The target is the heat shock protein HspQ from Candidatus Marinimicrobia.

Target sequence: MAYKFKIGHVVHHQRYDYFGVIFHADEVCRAEDRWYYRNRTQPTRQQPWYNVLVDGGSETYVAEENLEFDRTGKRIVHPMLNQMFLSYHDGRYFEMSLN

Starting nanobody, numbered sequentially along the chain: EVQLQASGGGLVQAGGSLRLSCAASGRTFSINTVAWFRQAPGKEREFVTAINWILNKTSYTDSVKGRFTISRDNAKNTVYLEMNSLKPEDTAVYYCATIILGPFDFTTGEDDYDYWGQGTQVTVSS

Structure prediction before any mutation:
């Protein structure tokens, strides 16, 4: 599967209108059926799914089709952000300094 | 894994107020929704209220609207339930529960909640 987003990309969730930072990706949905069917919708499992640190706190697991690149350039506030990433450049956080 | 600790219950006269706390520990950054449920003696556990982190929404069962307020303090990883104008019918063991990894719409079904705290007793005397 080709991934639309990379680790550290800032993304926007289209349906729920929140922003976050990708910190993990799966080629297909790896969630158990119980979790998957609790969601309001069931996007196909046969696409990339991402773990996202949500601005303001929390974590989500989201199908690629529900995400778009952030166009605002706002920084994300999350308690785990500085533990996972060291720098930020042009819509993406990086696990190490760019310098 | 998330651990929840409910506290703040007690005995209060009808018309009185109490504030319950649900303190979270462990993988708290995964919390999507925190809800309060209650169980009166001889009755099924019922949904009371919930607050959703991602959707910035609250929901209340009809019998508590206008009397109860749910809120959160992210710095303390704690959710509060302010209960005002208490009635004897509010007497129950109150439980907090959470759903991790969102986003979900609100749910009132107890089977949809991933982690549960121990209950705290609220007793409202006439």
């Amino acid at each position: 599967m080709a991934y639309k987003f990379k680790i550290g990309h800032v993304v926007h969730h289209q349906r729920y209108d929140y922003f976050g930072v990708i910190f993990h990706a799966d080629e297909v949905c790896r969630a158990e059926d119980r979790w998957y069917y609790r969601n309001r919708t069931q996007p196909t499992r046969q696409q990339p799914w991402y773990n996202v640190l949500v601005d303001g706190g929390s974590e989500t697991y989201v199908a690629e089709e529900n995400l778009e690149f952030d166009r605002t350039g706002k920084r994300i506030v999350h308690p785990m952000l500085n533990q996972m990433f060291l720098s930020y450049h042009d819509g993406r956080y990086f696990e190490m300094s760019l310098n | 894994e998330v651990q929840l600790q409910a506290s703040g219950g007690g005995l209060v006269q009808a018309g009185g107020s109490l504030r319950l706390s649900c303190a979270a520990s462990g993988r708290t950054f995964s919390i999507n929704t925190v809800a309060w449920f209650r169980q009166a003696p001889g009755k099924e556990r019922e949904f009371v209220t919930a607050i959703n982190w991602i959707l910035n929404k609250t929901s209340y069962t009809d019998s508590v609207k206008g009397r109860f307020t749910i809120s959160r303090d992210n710095a303390k990883n704690t959710v509060y339930l302010e209960m005002n104008s208490l009635k004897p019918e509010d007497t129950a063991v109150y439980y907090c529960a959470t759903i991790i990894l969102g986003p979900f719409d609100f749910t009132t079904g107890e089977d949809d909640y991933d982690y549960w705290g121990q209950g705290t007793q609220v007793t409202v005397s006439s």

All structures and binding outcomes here are computational predictions, and none has been measured.

The first mutant pairs F29W in CDR1 with L101I in CDR3, making for a better predicted binder. F29 already lies against the target's L53, E59, H78 and M80, and the larger indole also reaches F23, plausibly filling this largely hydrophobic patch more completely. I101 keeps the backbone hydrogen bond to the target's W35 and shifts its packing from W35 and E59 to E59 and T60. Either replacement could be responsible, and both enter the baseline.

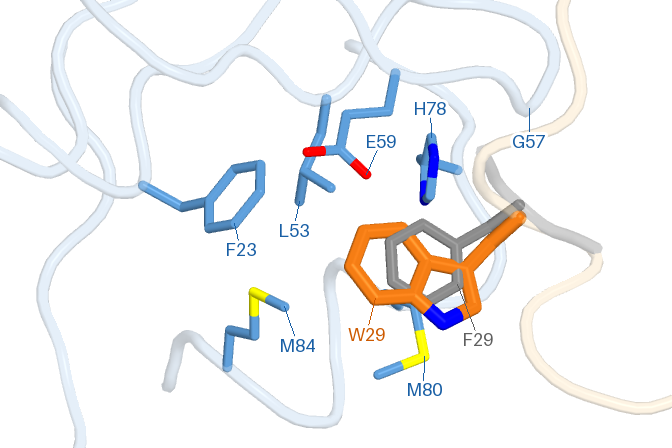
F29W beside target residues F23, L53, E59, H78 and M80, with the old side chain gray, the new one orange and the target's residues blue. In every panel, a dashed line is a polar contact in that particular model; some don't hold up in repeat predictions, and the text doesn't count them.

The I100W mutant, in CDR3, is predicted to bind less well than the baseline. Isoleucine and tryptophan alike only graze the target's W35, so the extra bulk buys no packing. Meanwhile the binder's G102 loses its backbone hydrogen bonds to the target's E59 and Y61, suggesting that the ring disturbs the loop. I100 stays.

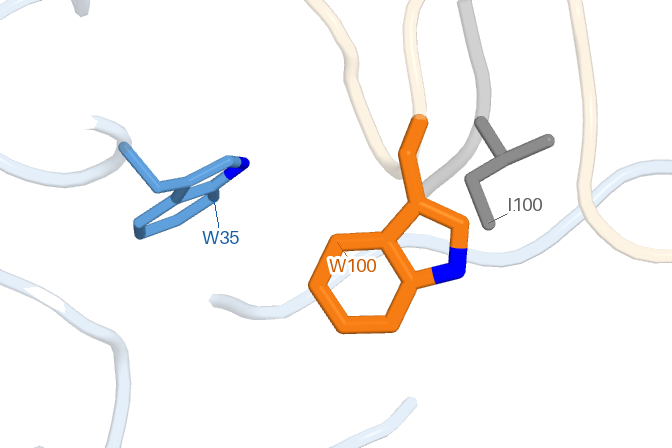
I100W next to the target's W35.

Carrying N52E in CDR2 and F104P in CDR3, the nanobody outperforms the baseline in modelled binding. Position 52 has no persistent contact with the target either way. F104 lies on the target's W35, R38 and N39, whereas P104 sits against Y16 and Y18, and the binder's P103 moves off Y16 and gains N39. Proline stacks well on aromatic rings and may stiffen the loop, perhaps offsetting the loss of G102's backbone bonds to the target's E59 and Y61. Neither replacement is tested alone, and both are carried forward.

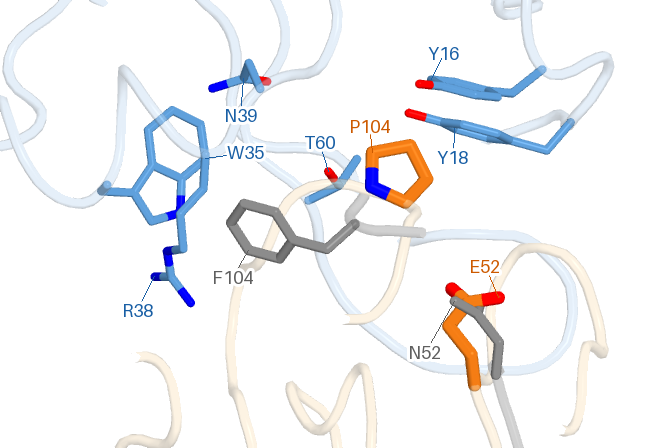
F104P and N52E, with target residues Y16, Y18, W35, R38 and N39.

Together, I101V and P103G in CDR3 give a much weaker predicted binder. Valine keeps the hydrogen bond to the target's W35 and the packing on E59, but no longer reaches T60. Glycine gives up the proline's packing on the target's W35, R38 and N39, and the binder's P104 leaves Y18. The loop probably loses both surface and rigidity, and the pair is dropped.

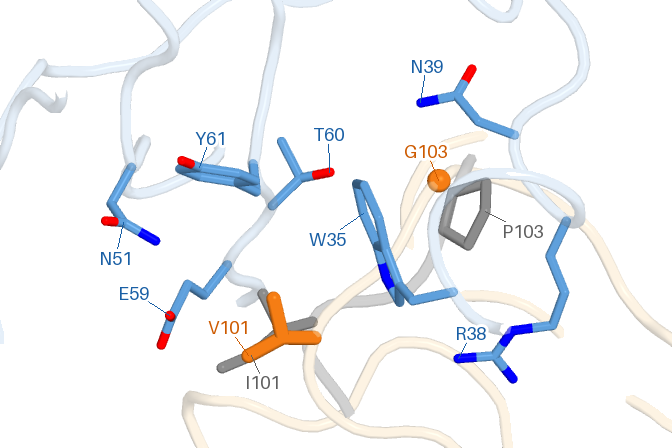
I101V and P103G among target residues W35, R38, N39, E59 and T60.

With I31L in CDR1 and G102P in CDR3, binding is predicted to fall far below the baseline. L31 preserves the backbone hydrogen bond to the target's S58. G102's backbone bond, now to the target's T60, disappears with proline, which has no amide hydrogen and restricts the backbone. The neighbouring prolines also lose the target's N39 and Y18, hinting at a distorted loop. Neither replacement is kept.

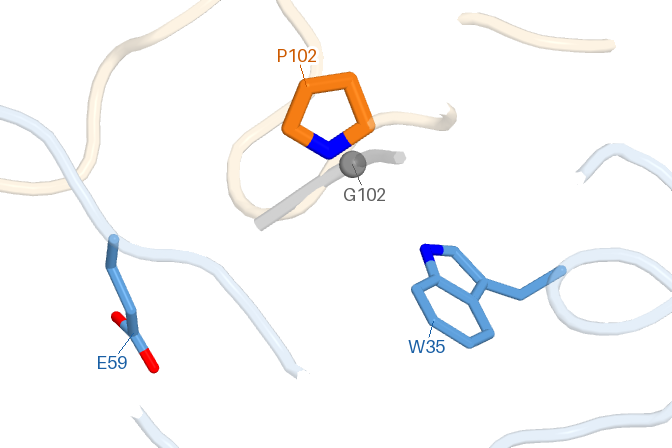
G102P near the target's W35 and E59.

The mutant with S30G in CDR1 and I101L in CDR3 underperforms the baseline in predicted binding. Leucine makes the same contacts as isoleucine. Glycine offers the target's E59 only a backbone hydrogen bond, in place of serine's hydroxyl and packing. The binder's R27 also loses its salt bridge to E59, and W29 loses the target's L53 and S58. A loosened CDR1 may outweigh the contacts gained along CDR3, so the baseline stands.

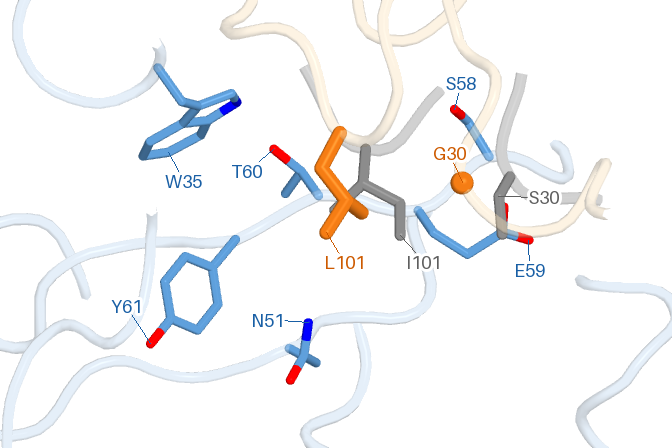
S30G and I101L, with target residues W35, S58, E59 and T60.

D111A, in CDR3, leaves predicted binding about the same. This residue hydrogen-bonds to R34, on a target helix, through its backbone, which alanine does equally well. The carboxylate appears dispensable, but removing it brings no advantage and D111 remains.

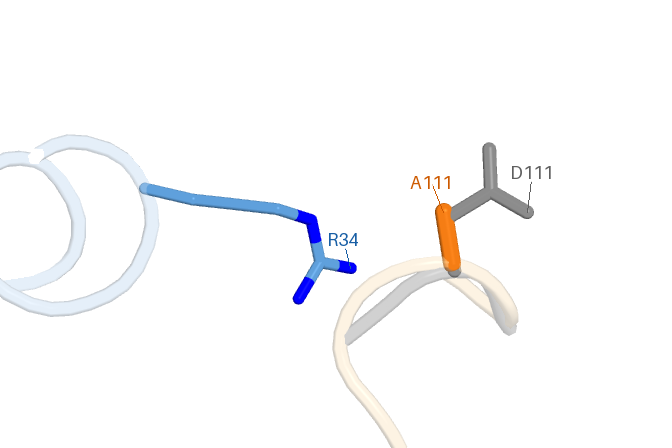
D111A beside the target's R34.

The D105N mutant, also in CDR3, is computed to bind better than the baseline. It gives up a salt bridge to the target's R40, and asparagine only brushes R38, while the binder's G102 regains its backbone hydrogen bond to E59. An exposed salt bridge is often worth little, and the neutral residue may let the loop settle against the target's strand. N105 joins the baseline.

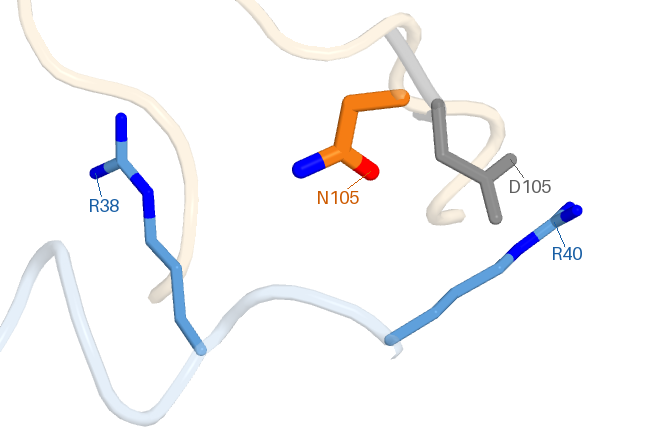
D105N with the target's R38 and R40.

Combining W29F with E110A in CDR3 makes the nanobody a far worse binder in the prediction. Position 110 has no lasting target contact before or after. In this baseline, W29 also reaches the target's M84 and hydrogen-bonds to H78. Phenylalanine loses both, along with F23, and its backbone pairs with E59 instead of S58. The smaller ring is the likelier cause, though it is not isolated, and both replacements are discarded.

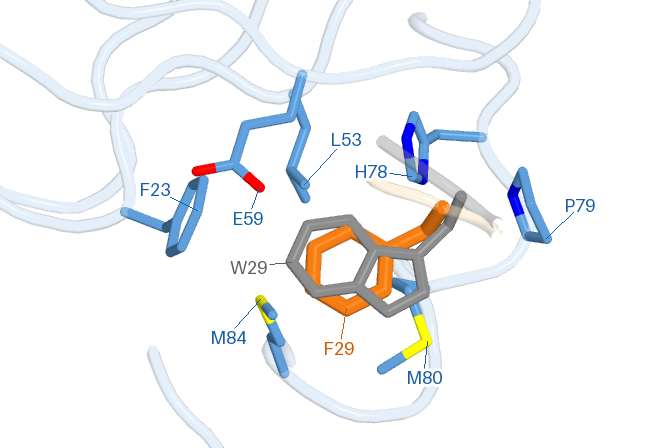
W29F against target residues F23, L53, H78, M80 and M84.

A mutant carrying W29S and I101V falls far short of the baseline in predicted binding. No reliable pose emerges, so there are no new contacts to read. Serine removes the ring that covers the target's hydrophobic patch, and valine shortens a side chain lying along its E59, T60 and Y61. Trimming both presumably leaves too little to hold the complex, and neither is retained.

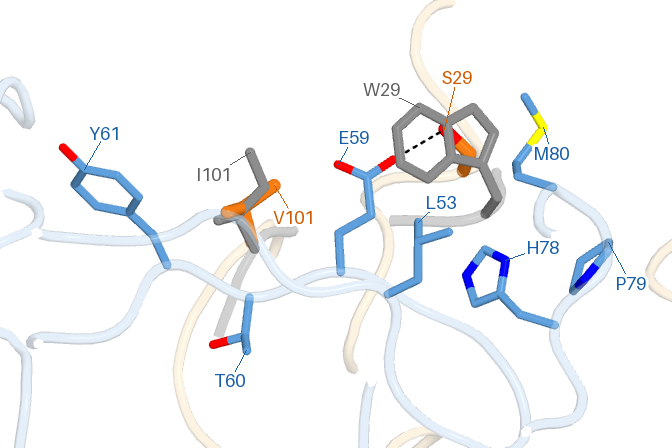
W29S and I101V, with target residues L53, E59, T60, Y61, H78 and M80.

I54P, in CDR2, yields a much poorer predicted binder. Isoleucine packs on the target's Y18 and V54, while proline keeps V54 but trades Y18 for G56. The binder's adjacent L55 also comes off Y16. CDR2 seems to need isoleucine's reach or backbone freedom to cover these tyrosines, and I54 stays.

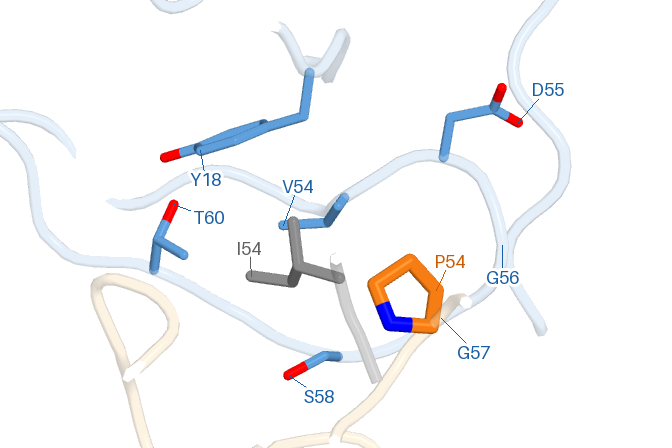
I54P beside the target's Y18, V54 and G56.

When I54P is combined with G102L, computed binding is again far worse than the baseline. The complex cannot be placed with confidence. Leucine adds bulk where the binder's backbone meets the target's E59, but I54P is already very costly alone, so leucine's share is unknown. The baseline is unchanged.

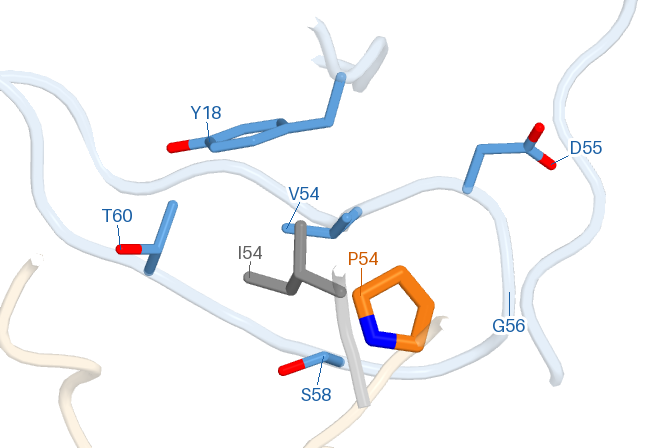
I54P with target residues Y18, V54 and G56.

With S30V alone, the nanobody is predicted to underperform the baseline by a wide margin. Valine cannot hydrogen-bond to the carboxylate of the target's E59 and makes only glancing contact there. As in the mutant with glycine here, the binder's R27 loses its salt bridge and W29 comes off the target's L53, this time off F23 too. The serine hydroxyl probably helps seat the whole of CDR1, and it is kept.

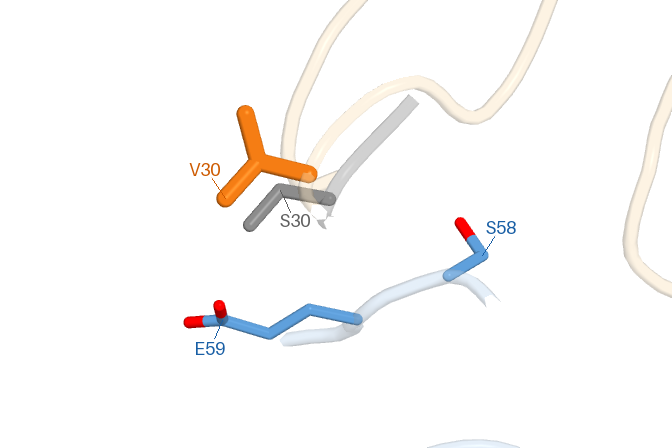
S30V next to the target's S58 and E59.

G102Q makes for a far weaker binder in the model. Glutamine packs on the target's R38 and hydrogen-bonds to it, but the backbone bond to E59 goes. Farther away, the binder's W29 loses its hydrogen bond to H78 and L55 leaves Y16. Accommodating a side chain here may shift the whole nanobody, so glycine remains.

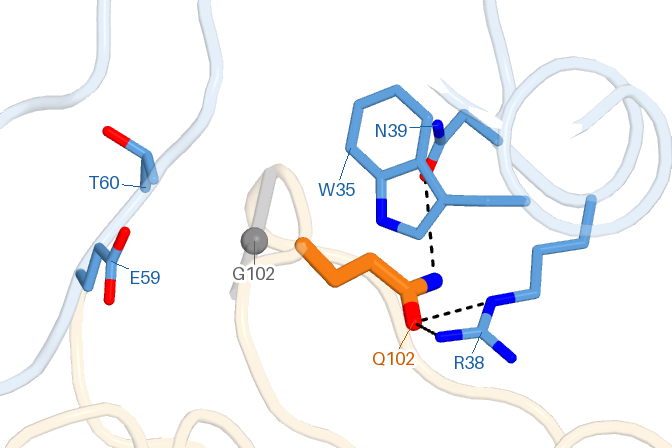
G102Q with target residues W35, R38, E59 and T60.

The R27G and S30W mutant is predicted to bind far more weakly than the baseline. It has no trustworthy pose to inspect. These CDR1 replacements remove the salt bridge and the hydroxyl that hold the target's E59, and tryptophan may also crowd the site. Both are dropped.

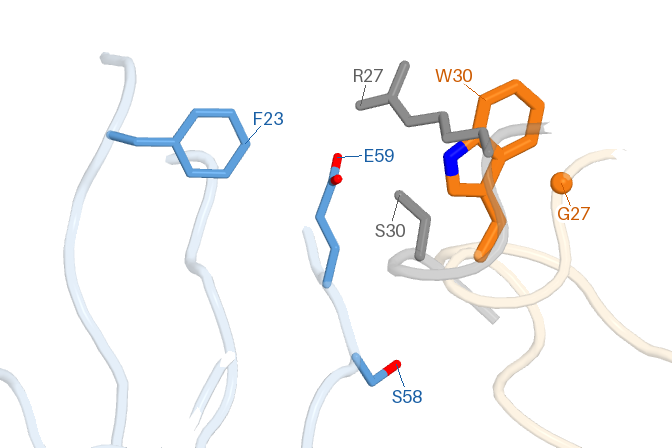
R27G and S30W near the target's F23, S58 and E59.

Carrying W29L and, in CDR2, W53L, the nanobody trails the baseline badly in predicted binding. Again the pose is too uncertain to interpret. Leucine is hydrophobic, but probably too small to span the target's patch from F23 to M84 as W29 does. The cost of replacing W53, which rests on the target's S58, cannot be separated out. Both tryptophans stay.

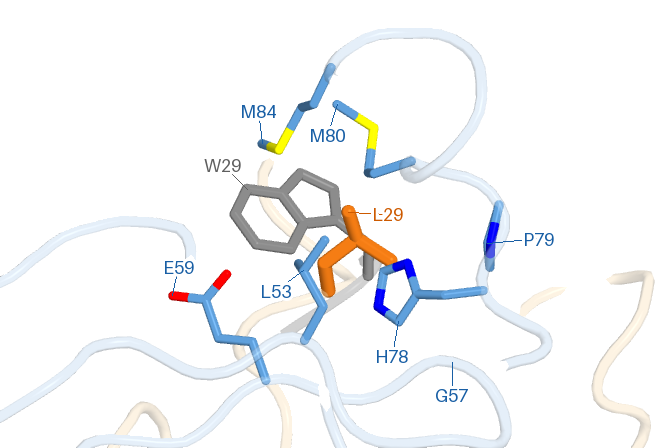
W29L among target residues L53, H78, M80 and M84.

G102D with D112N, both in CDR3, gives a much worse predicted binder. The contacts do not explain this: D102 keeps the backbone bond to the target's E59 and adds packing on T60, while N112 keeps its bond to R38 and packs there too. A carboxylate near E59 could be repelled, though the poor showing of every replacement at 102 suggests a broader need for glycine. The pair is not adopted.

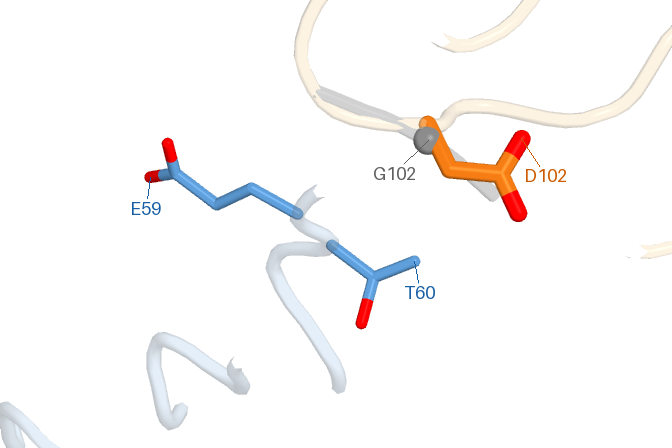
G102D beside the target's E59 and T60.

For W29S with W53L, computed binding is far below the baseline. Serine hydrogen-bonds to the target's E59 but leaves F23, L53, H78, M80 and M84 uncovered, and the binder's L53 hardly reaches S58. The binder's S30 and I31 also lose their hydrogen bonds to the target's E59 and S58. A new polar contact seems a poor substitute for the buried ring, and the baseline holds.

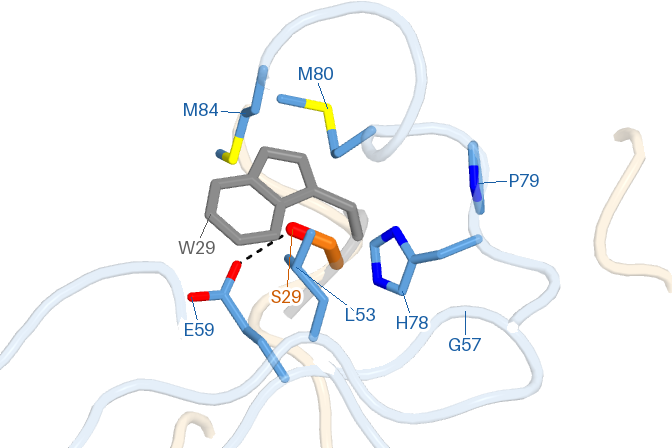
W29S with target residues L53, E59, H78, M80 and M84.

The best design is therefore the baseline reached with D105N, carrying F29W, N52E, L101I, F104P and D105N. It is predicted to bind far better than the starting nanobody, with a confidently modelled interface.

Final sequence: EVQLQASGGGLVQAGGSLRLSCAASGRTWSINTVAWFRQAPGKEREFVTAIEWILNKTSYTDSVKGRFTISRDNAKNTVYLEMNSLKPEDTAVYYCATIIIGPPNFTTGEDDYDYWGQGTQVTVSS

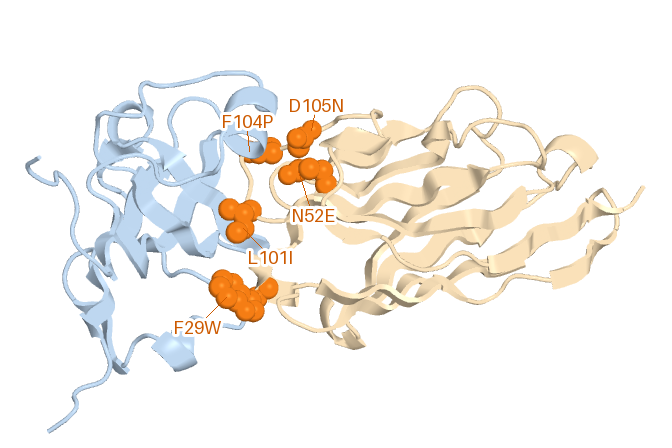
The whole final complex, with the target pale blue, the binder pale orange and the side chains that differ from the start as orange spheres.

The predictions favor a binder that grips the target's strand from S58 to Y61 and covers the hydrophobic surfaces around it. In CDR1, that means tryptophan at 29 over the target's F23, L53, H78, M80 and M84, with a small hydroxyl at 30 and arginine at 27 engaging E59. In CDR2, the nonpolar I54 and L55 cover the target's Y18, V54 and Y16. In CDR3, the preferred arrangement is isoleucine at 101 along the strand, glycine at 102 for a close backbone approach, and prolines at 103 and 104 against the target's W35, N39 and Y16. The binder's D114 pairs with the target's R34 and R38, but acidic residues are not needed everywhere: asparagine does better at 105, and alanine serves at 111.

The models argue against shrinking 29, removing the hydroxyl at 30, and putting proline at 54, tryptophan at 100 or any of the tested side chains at 102. The preferences at 27, 29, 101, 103 and 104 rest on paired replacements and are less certain than those tested alone.